# Fitting a helical minibinder to an IclR family regulator

A binder for this site on an IclR family transcriptional regulator must cover nonpolar side chains that lie close to glutamates and arginines. Burying hydrocarbon is usually favorable, but stripping water from a charge is costly unless a partner compensates.

Target sequence: RLIGAPGLAVLARGVQQDLQSASLPELTALANELQMSAFVAVWGQEECITLVTVEPSRGHAVTQRPGTRHPLDRGAPGLAVQAGMDPDELTELMGGVRPRAEVEQTRQRGFAVSSNEVLDGVSSVAVPLRVPGHLPAALAVVYATRQLDVEALSQRLAHSAGLIAARLGQRSAPSDQ

Starting binder, 79 residues: MSREERRLRKELRFIIEFFQYMMSYFEQQQERLERSEDEDDSEEEIEEILEQMEDFLEVFLRMIERFMKDAEEEAEESQ

This is the structural model for those sequences.
Amino acid sequence: RLIGAPGLAVLARGVQQDLQSASLPELTALANELQMSAFVAVWGQEECITLVTVEPSRGHAVTQRPGTRHPLDRGAPGLAVQAGMDPDELTELMGGVRPRAEVEQTRQRGFAVSSNEVLDGVSSVAVPLRVPGHLPAALAVVYATRQLDVEALSQRLAHSAGLIAARLGQRSAPSDQ
Amino acid sequence: MSREERRLRKELRFIIEFFQYMMSYFEQQQERLERSEDEDDSEEEIEEILEQMEDFLEVFLRMIERFMKDAEEEAEESQ
Repeated sequence: RLIGAPGLAVLARGVQQDLQSASLPELTALANELQMSAFVAVWGQEECITLVTVEPSRGHAVTQRPGTRHPLDRGAPGLAVQAGMDPDELTELMGGVRPRAEVEQTRQRGFAVSSNEVLDGVSSVAVPLRVPGHLPAALAVVYATRQLDVEALSQRLAHSAGLIAARLGQRSAPSDQ
Repeated sequence: MSREERRLRKELRFIIEFFQYMMSYFEQQQERLERSEDEDDSEEEIEEILEQMEDFLEVFLRMIERFMKDAEEEAEESQ
């Protein structure tokens, strides 16, 4: 009998059942392939909260530690979290406040990018990470601002987000109910 | 069930899931610290973890406060 709730114990025994264990292999691959910190952030009402981060094995990386709080209404991770939510759901959960136009852009193209919006000299690219019935989230990388192929980066992120979501959905999918 | 009940159930599910993720993270940190043998590094890590715990708890408490307000409003509208 341990410190976790029974539901958490079942998730741990189910191989990779929480967001951290489901995302860690992909975050590790991303961080080392891209040489950027890669992280998952989740909806926290007016904020998004970093839950898990992997820094690259070499070089200097922008740091993004767990517990870091970011505005939900701006910046790539917050935009991606919002874009993964159903629009009516988002409006209800935000108390009727209308989201920025950038949220719809993110929803349509599948990724958000921000530069210098949260921190000077820092850019981020994020994609929605949403599994039905689970907390809205985003998969993101953060890097020192520079010119790069954001669309290629976003496609790489979307691939990993799909793998993470599949792992989560396999465990929590409402099977025959 | 009504639209408002579905919204409240979804809010509660999000809050529970957030709590589960928070606990899982701190459970992992506890295990990492128990394996550490360097007491000076452990004191700094403990302070950082406590600060992170305060950040997570603050968010969690705001989620609870928002949920309780939403539930009270639903009960009043259903009268």

All structures and outcomes here are computed predictions, untested by experiment. Each candidate carries replacements made in the template, meaning the best design so far.

## 1. R62K + M63Y

For this candidate, predicted affinity relative to the template falls. In the template's second helix, Arg62 pairs with target Glu47, and Met63 rests against target Gly44 and Gln45. The candidate cannot be placed reliably, so contacts cannot show which replacement is responsible.

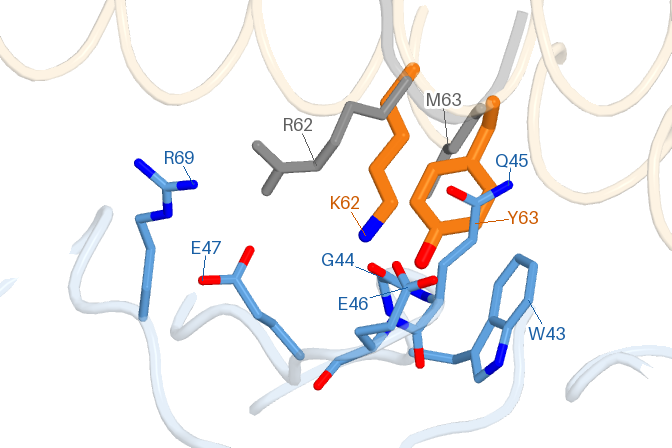
M63Y and R62K laid onto the template's pose near target Gly44, Gln45 and Glu47, with old side chains gray, new ones orange and target residues blue. These views use one predicted model apiece and draw its polar contacts as dashes; the discussion ignores those that don't recur across predictions.

## 2. V59I

V59I produces essentially unaltered predicted binding. The larger side chain, in the second helix, still touches target Ile49 and also reaches Arg69, while binder Glu17 loses a hydrogen bond to target His134. The extra carbon seems tolerated, but the template keeps valine.

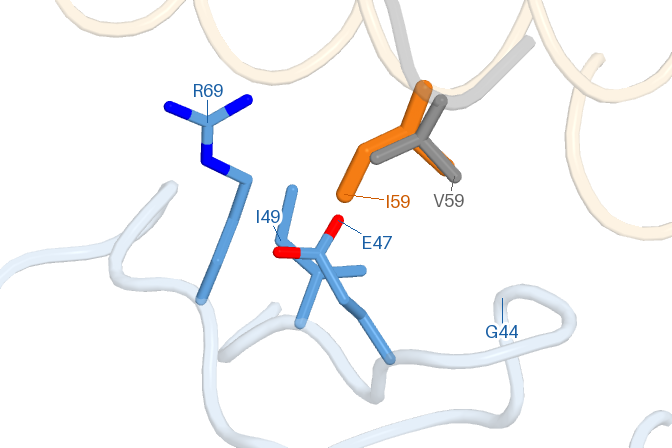
V59I beside target Ile49 and Arg69.

## 3. R13V + M63A

Introducing this pair decreases predicted affinity. Binder Arg13 only grazes target Gly133, whereas binder Met63 lies against target Gly44 and Gln45. No dependable binding geometry emerges. Both candidates lacking Met63 share this result, which suggests that its flexible nonpolar chain matters, though neither isolates it.

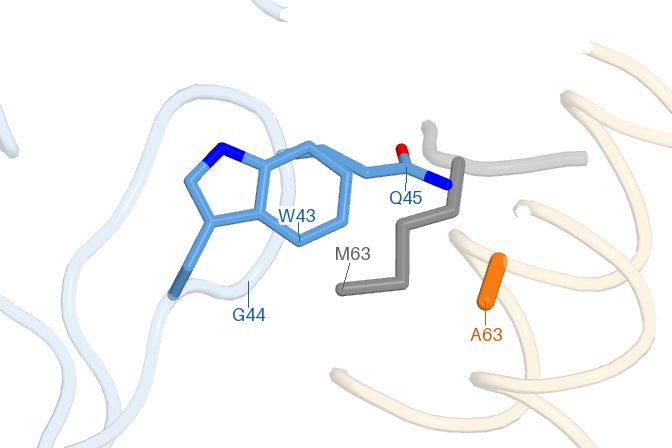
M63A beside target Trp43, Gly44 and Gln45.

## 4. E48G + F56N

The computed effect of this pair on binding is negative. In the second helix, Phe56 covers target Ile49, Leu51, Pro66 and Gly67; asparagine scarcely reaches Leu51, and the binder shifts. Lost nonpolar burial is a plausible cause. Binder Glu48 only brushes target Arg65, but glycine there could also destabilize the helix.

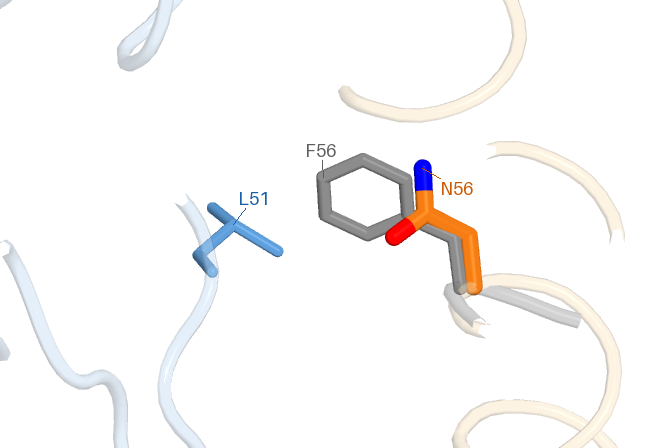
F56N near target Leu51, with the old binder laid onto the new pose.

## 5. F14L

With F14L, the modelled binder appears to bind more tightly. Leucine, in the first helix, keeps phenylalanine's contacts with target Trp43, Leu93, Leu135 and Pro136, giving up His134. Binder Arg7 now reaches target Leu93, and binder Asp55 pairs with target Arg65, although some hydrogen bonds disappear elsewhere. A smaller side chain may settle more easily into this nonpolar pocket. This candidate becomes the template.

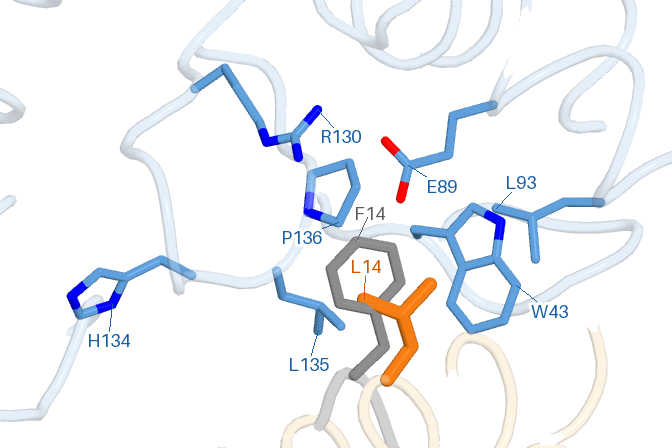
F14L among target Trp43, Leu93, His134, Leu135 and Pro136.

## 6. R62I

With R62I, the binder is predicted to rank alongside the template. Isoleucine gives up the salt bridge to target Glu47 and makes only glancing contact. That bridge seems dispensable, perhaps because water competes for both charges or because contacts rearrange elsewhere. The template keeps arginine.

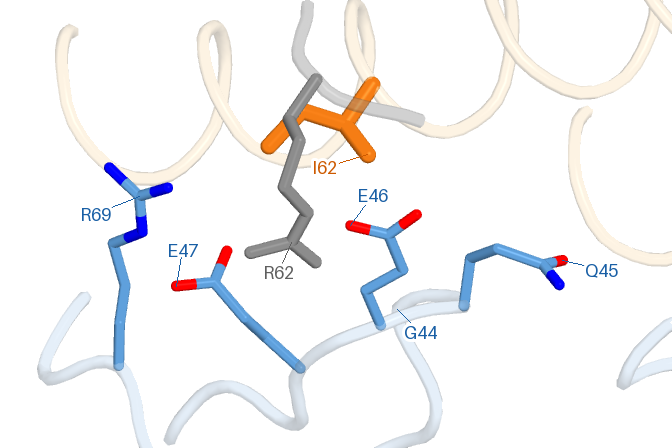
R62I near target Glu47 and Arg69.

## 7. Q29Y + E31V

For this candidate, computed affinity falls. Late in the first helix, Gln29 skims target Gln20 and binder Glu31 forms a salt bridge with target Arg13. Neither new side chain holds a steady contact. The lost charge pair may explain the decline, but the replacements are not tested separately.

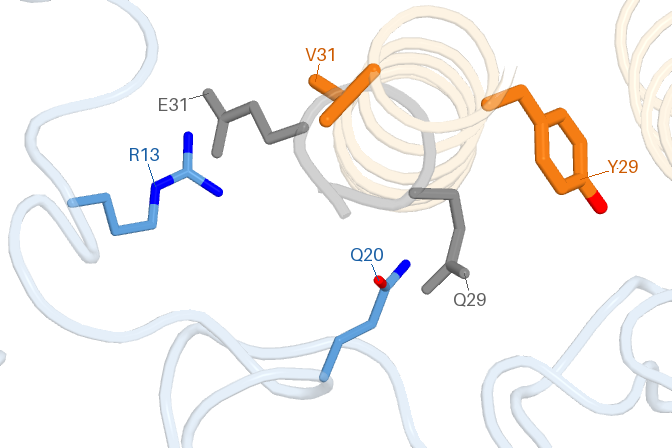
Q29Y and E31V near target Arg13 and Gln20.

## 8. E17Q + R62K

This pair produces tighter predicted binding. Binder Gln17 still lies against target Leu135, but the hydrogen bond moves from that residue's backbone to the backbone of target Gly133. Unlike glutamate, an amide can donate to a carbonyl, and it costs less to bury. Binder Lys62 only brushes target Gln45, Glu46 and Glu47, while binder Tyr21 gains contact with target Val42. Either replacement could be responsible, and both enter the template.

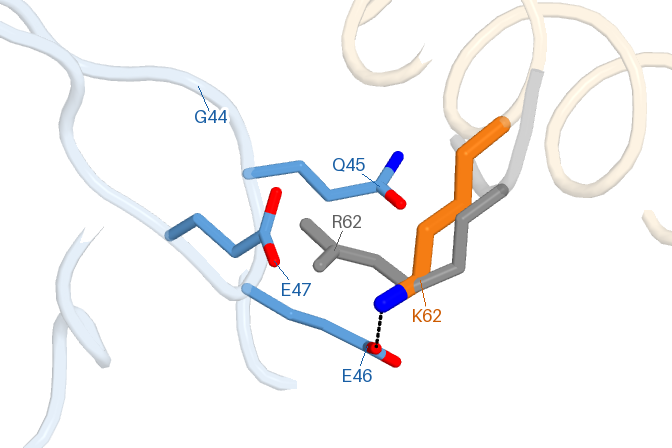
R62K beside target Gln45, Glu46 and Glu47.

## 9. R6A + L14M

Introducing this pair leaves predicted affinity about the same. Binder Met14 touches the same pocket residues as leucine, and binder Ala6 gives up only a marginal contact with target Glu92. The pocket apparently accepts either nonaromatic, nonpolar chain. Neither replacement is kept.

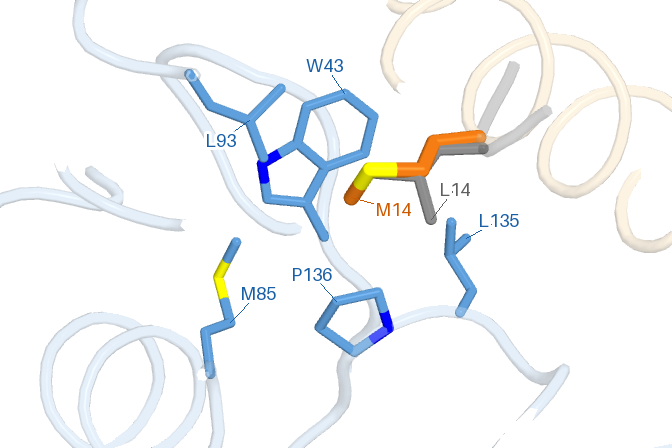
L14M among target Trp43, Leu93, Leu135 and Pro136.

## 10. R7D + E58A

The predicted effect of this pair is strongly negative. Binder Arg7 lies along target Glu92 and Leu93; aspartate loses the leucine contact and brings negative charge beside the glutamate. On the other helix, Ala58 cannot maintain the salt bridge to target Arg69. New repulsion and lost attraction probably combine, in unknown proportions.

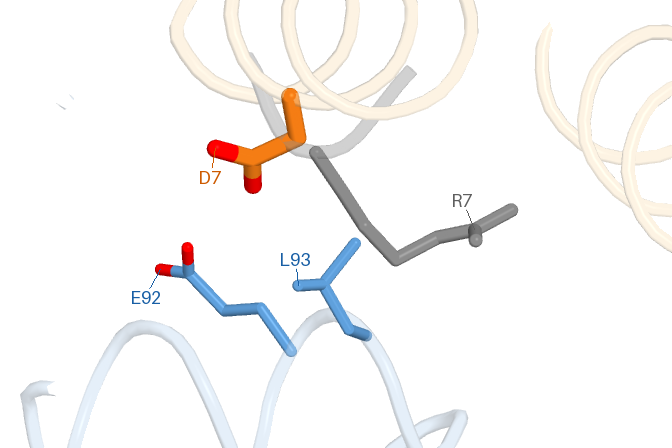
R7D beside target Glu92 and Leu93.

## 11. K10I

With K10I, the modelled binder appears to bind about as tightly. This first-helix position trades a salt bridge with target Glu92 for packing against Glu89, Glu92 and Leu93, while binder Arg3 takes up a bridge to that same Glu92. The exchange seems even, and the template is unchanged.

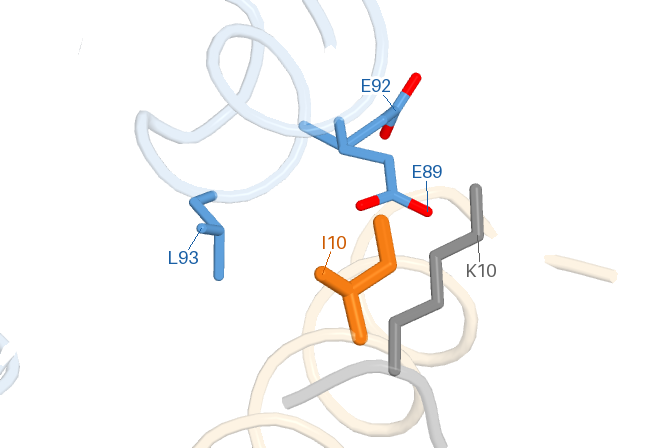
K10I beside target Glu89, Glu92 and Leu93.

## 12. D55Y + R66Y

With this pair, the binder is predicted to rank far below the template. In the second helix, Asp55 pairs with target Arg65 and Arg69, and binder Arg66 with target Glu46. Tyrosines remove both charges and add bulky rings. Either change could hurt, but the candidate has no trustworthy placement from which to judge.

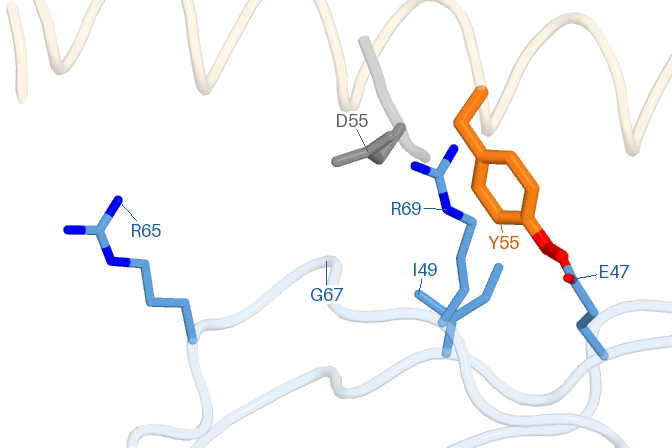
D55Y near target Arg65, Gly67 and Arg69.

## 13. S24Y + V59N

For this candidate, expected affinity falls. Binder Tyr24 extends serine's contact with target Gln16 to Val15 and Gln20. Binder Asn59 replaces a valine lying against target Gly44 and Arg69, and hydrogen-bonds to Arg69 and the Gly67 backbone. Packing is lost at binder Phe18, Gln52 and Asp55. The new bonds may not repay those losses and the cost of dehydrating an amide.

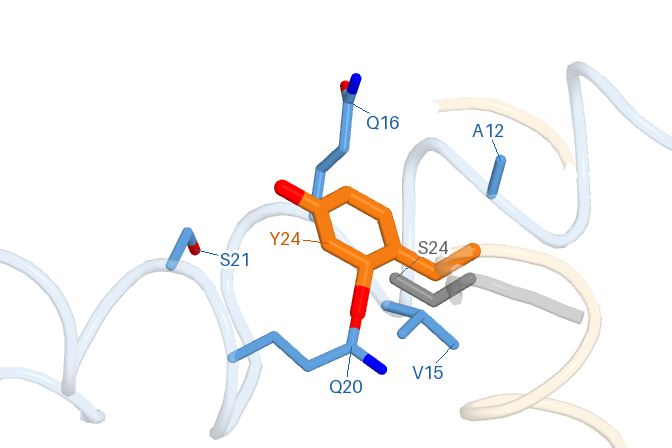
S24Y beside target Val15, Gln16 and Gln20.

## 14. K10I + Y25F

This pair produces tighter computed binding. Binder Ile10 again meets target Glu89, Glu92 and Leu93, while binder Arg3 engages target Glu92, Gly95 and Gly96. Farther along the first helix, Phe25 keeps tyrosine's contact with target Pro66 and adds Leu51, a nonpolar neighbor that may suit a ring without a hydroxyl. Since K10I alone is neutral on the same template, the gain probably comes from Y25F or the combination. Both are carried forward.

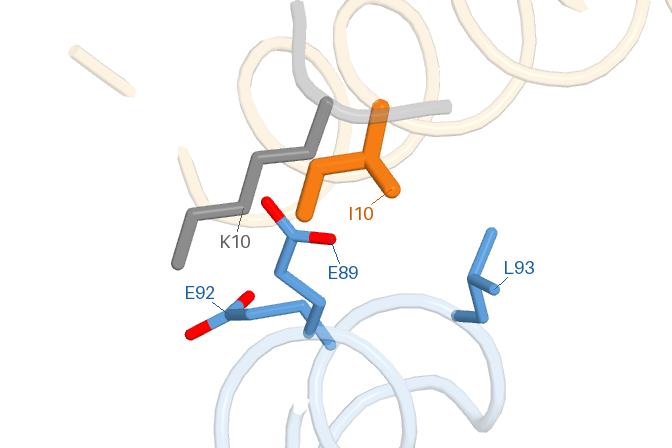
K10I near target Glu89, Glu92 and Leu93.

## 15. R3P + D55S

Introducing this pair leaves modelled affinity roughly unchanged. Binder Pro3 gives up arginine's bridge to target Glu92. Binder Ser55 loses the bridge to target Arg65 but hydrogen-bonds to the Gly67 backbone, which may compensate. Proline is also often tolerated at the start of a helix. The template stands.

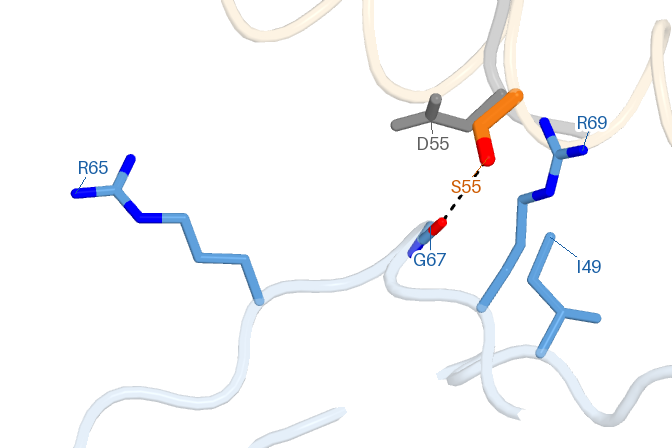
D55S beside target Arg65 and Gly67.

## 16. S24N + E58D

The predicted effect of this pair is neutral. Where serine touches target Gln16, binder Asn24 also hydrogen-bonds to the backbone of target Ala12 and Arg13. Binder Asp58 preserves the salt bridge to target Arg69. The added contacts bring no evident gain, and neither replacement is kept.

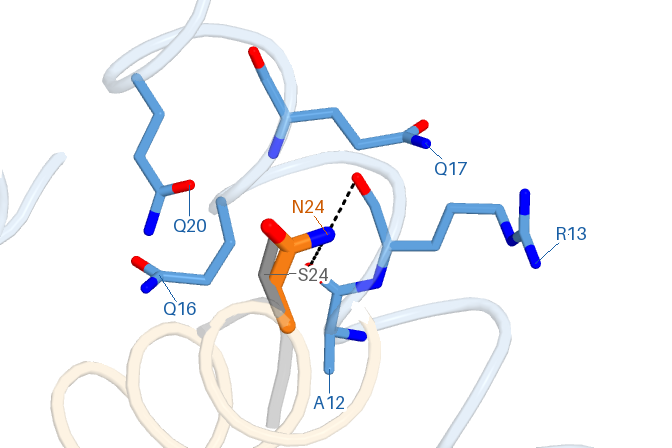
S24N beside target Ala12, Arg13 and Gln16.

## What the target wants from a binder

The best design carries K10I + F14L + E17Q + Y25F + R62K. It is predicted to bind far better than the starting design, and its interface is modelled with confidence.

Final sequence: MSREERRLRIELRLIIQFFQYMMSFFEQQQERLERSEDEDDSEEEIEEILEQMEDFLEVFLKMIERFMKDAEEEAEESQ

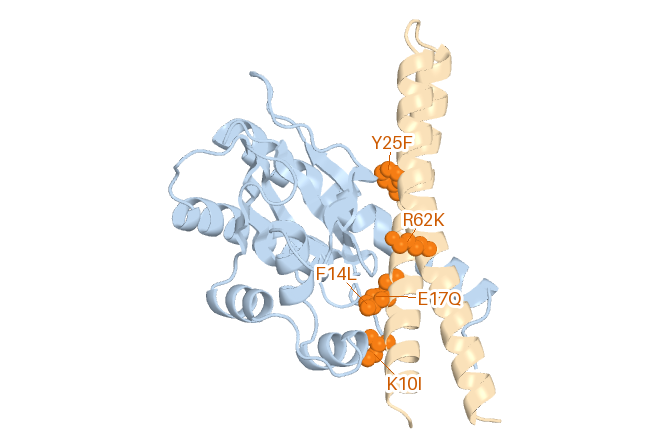
The whole final complex, with the target pale blue, the binder pale orange and side chains that differ from the start as orange spheres.

The predictions favor a nonpolar center. Binder position 14 suits leucine or methionine against target Trp43, Leu93, Leu135 and Pro136, and binder Phe25 and Phe56 cover the patch around target Leu51. Binder Phe18 and Tyr21, never varied, extend this surface. Binder position 59 accepts valine or isoleucine, and methionine seems worth retaining at 63.

Around that center, they favor complementary charge: binder Arg7 near target Glu92, an acid at binder position 58 facing target Arg69, and binder Arg66 facing target Glu46. Neutral binder Gln17 is favored together with Lys62, which pairs with target Glu46 and Glu47 in the final model. Salt bridges from binder positions 3, 10, 55 and 62 appear replaceable.

The predictions disfavor asparagine at binder positions 56 and 59, an acid at 7, tyrosines at 55 and 66, and loss of the acid at 31. Each warning comes from paired replacements, so its assignment to one position remains an inference.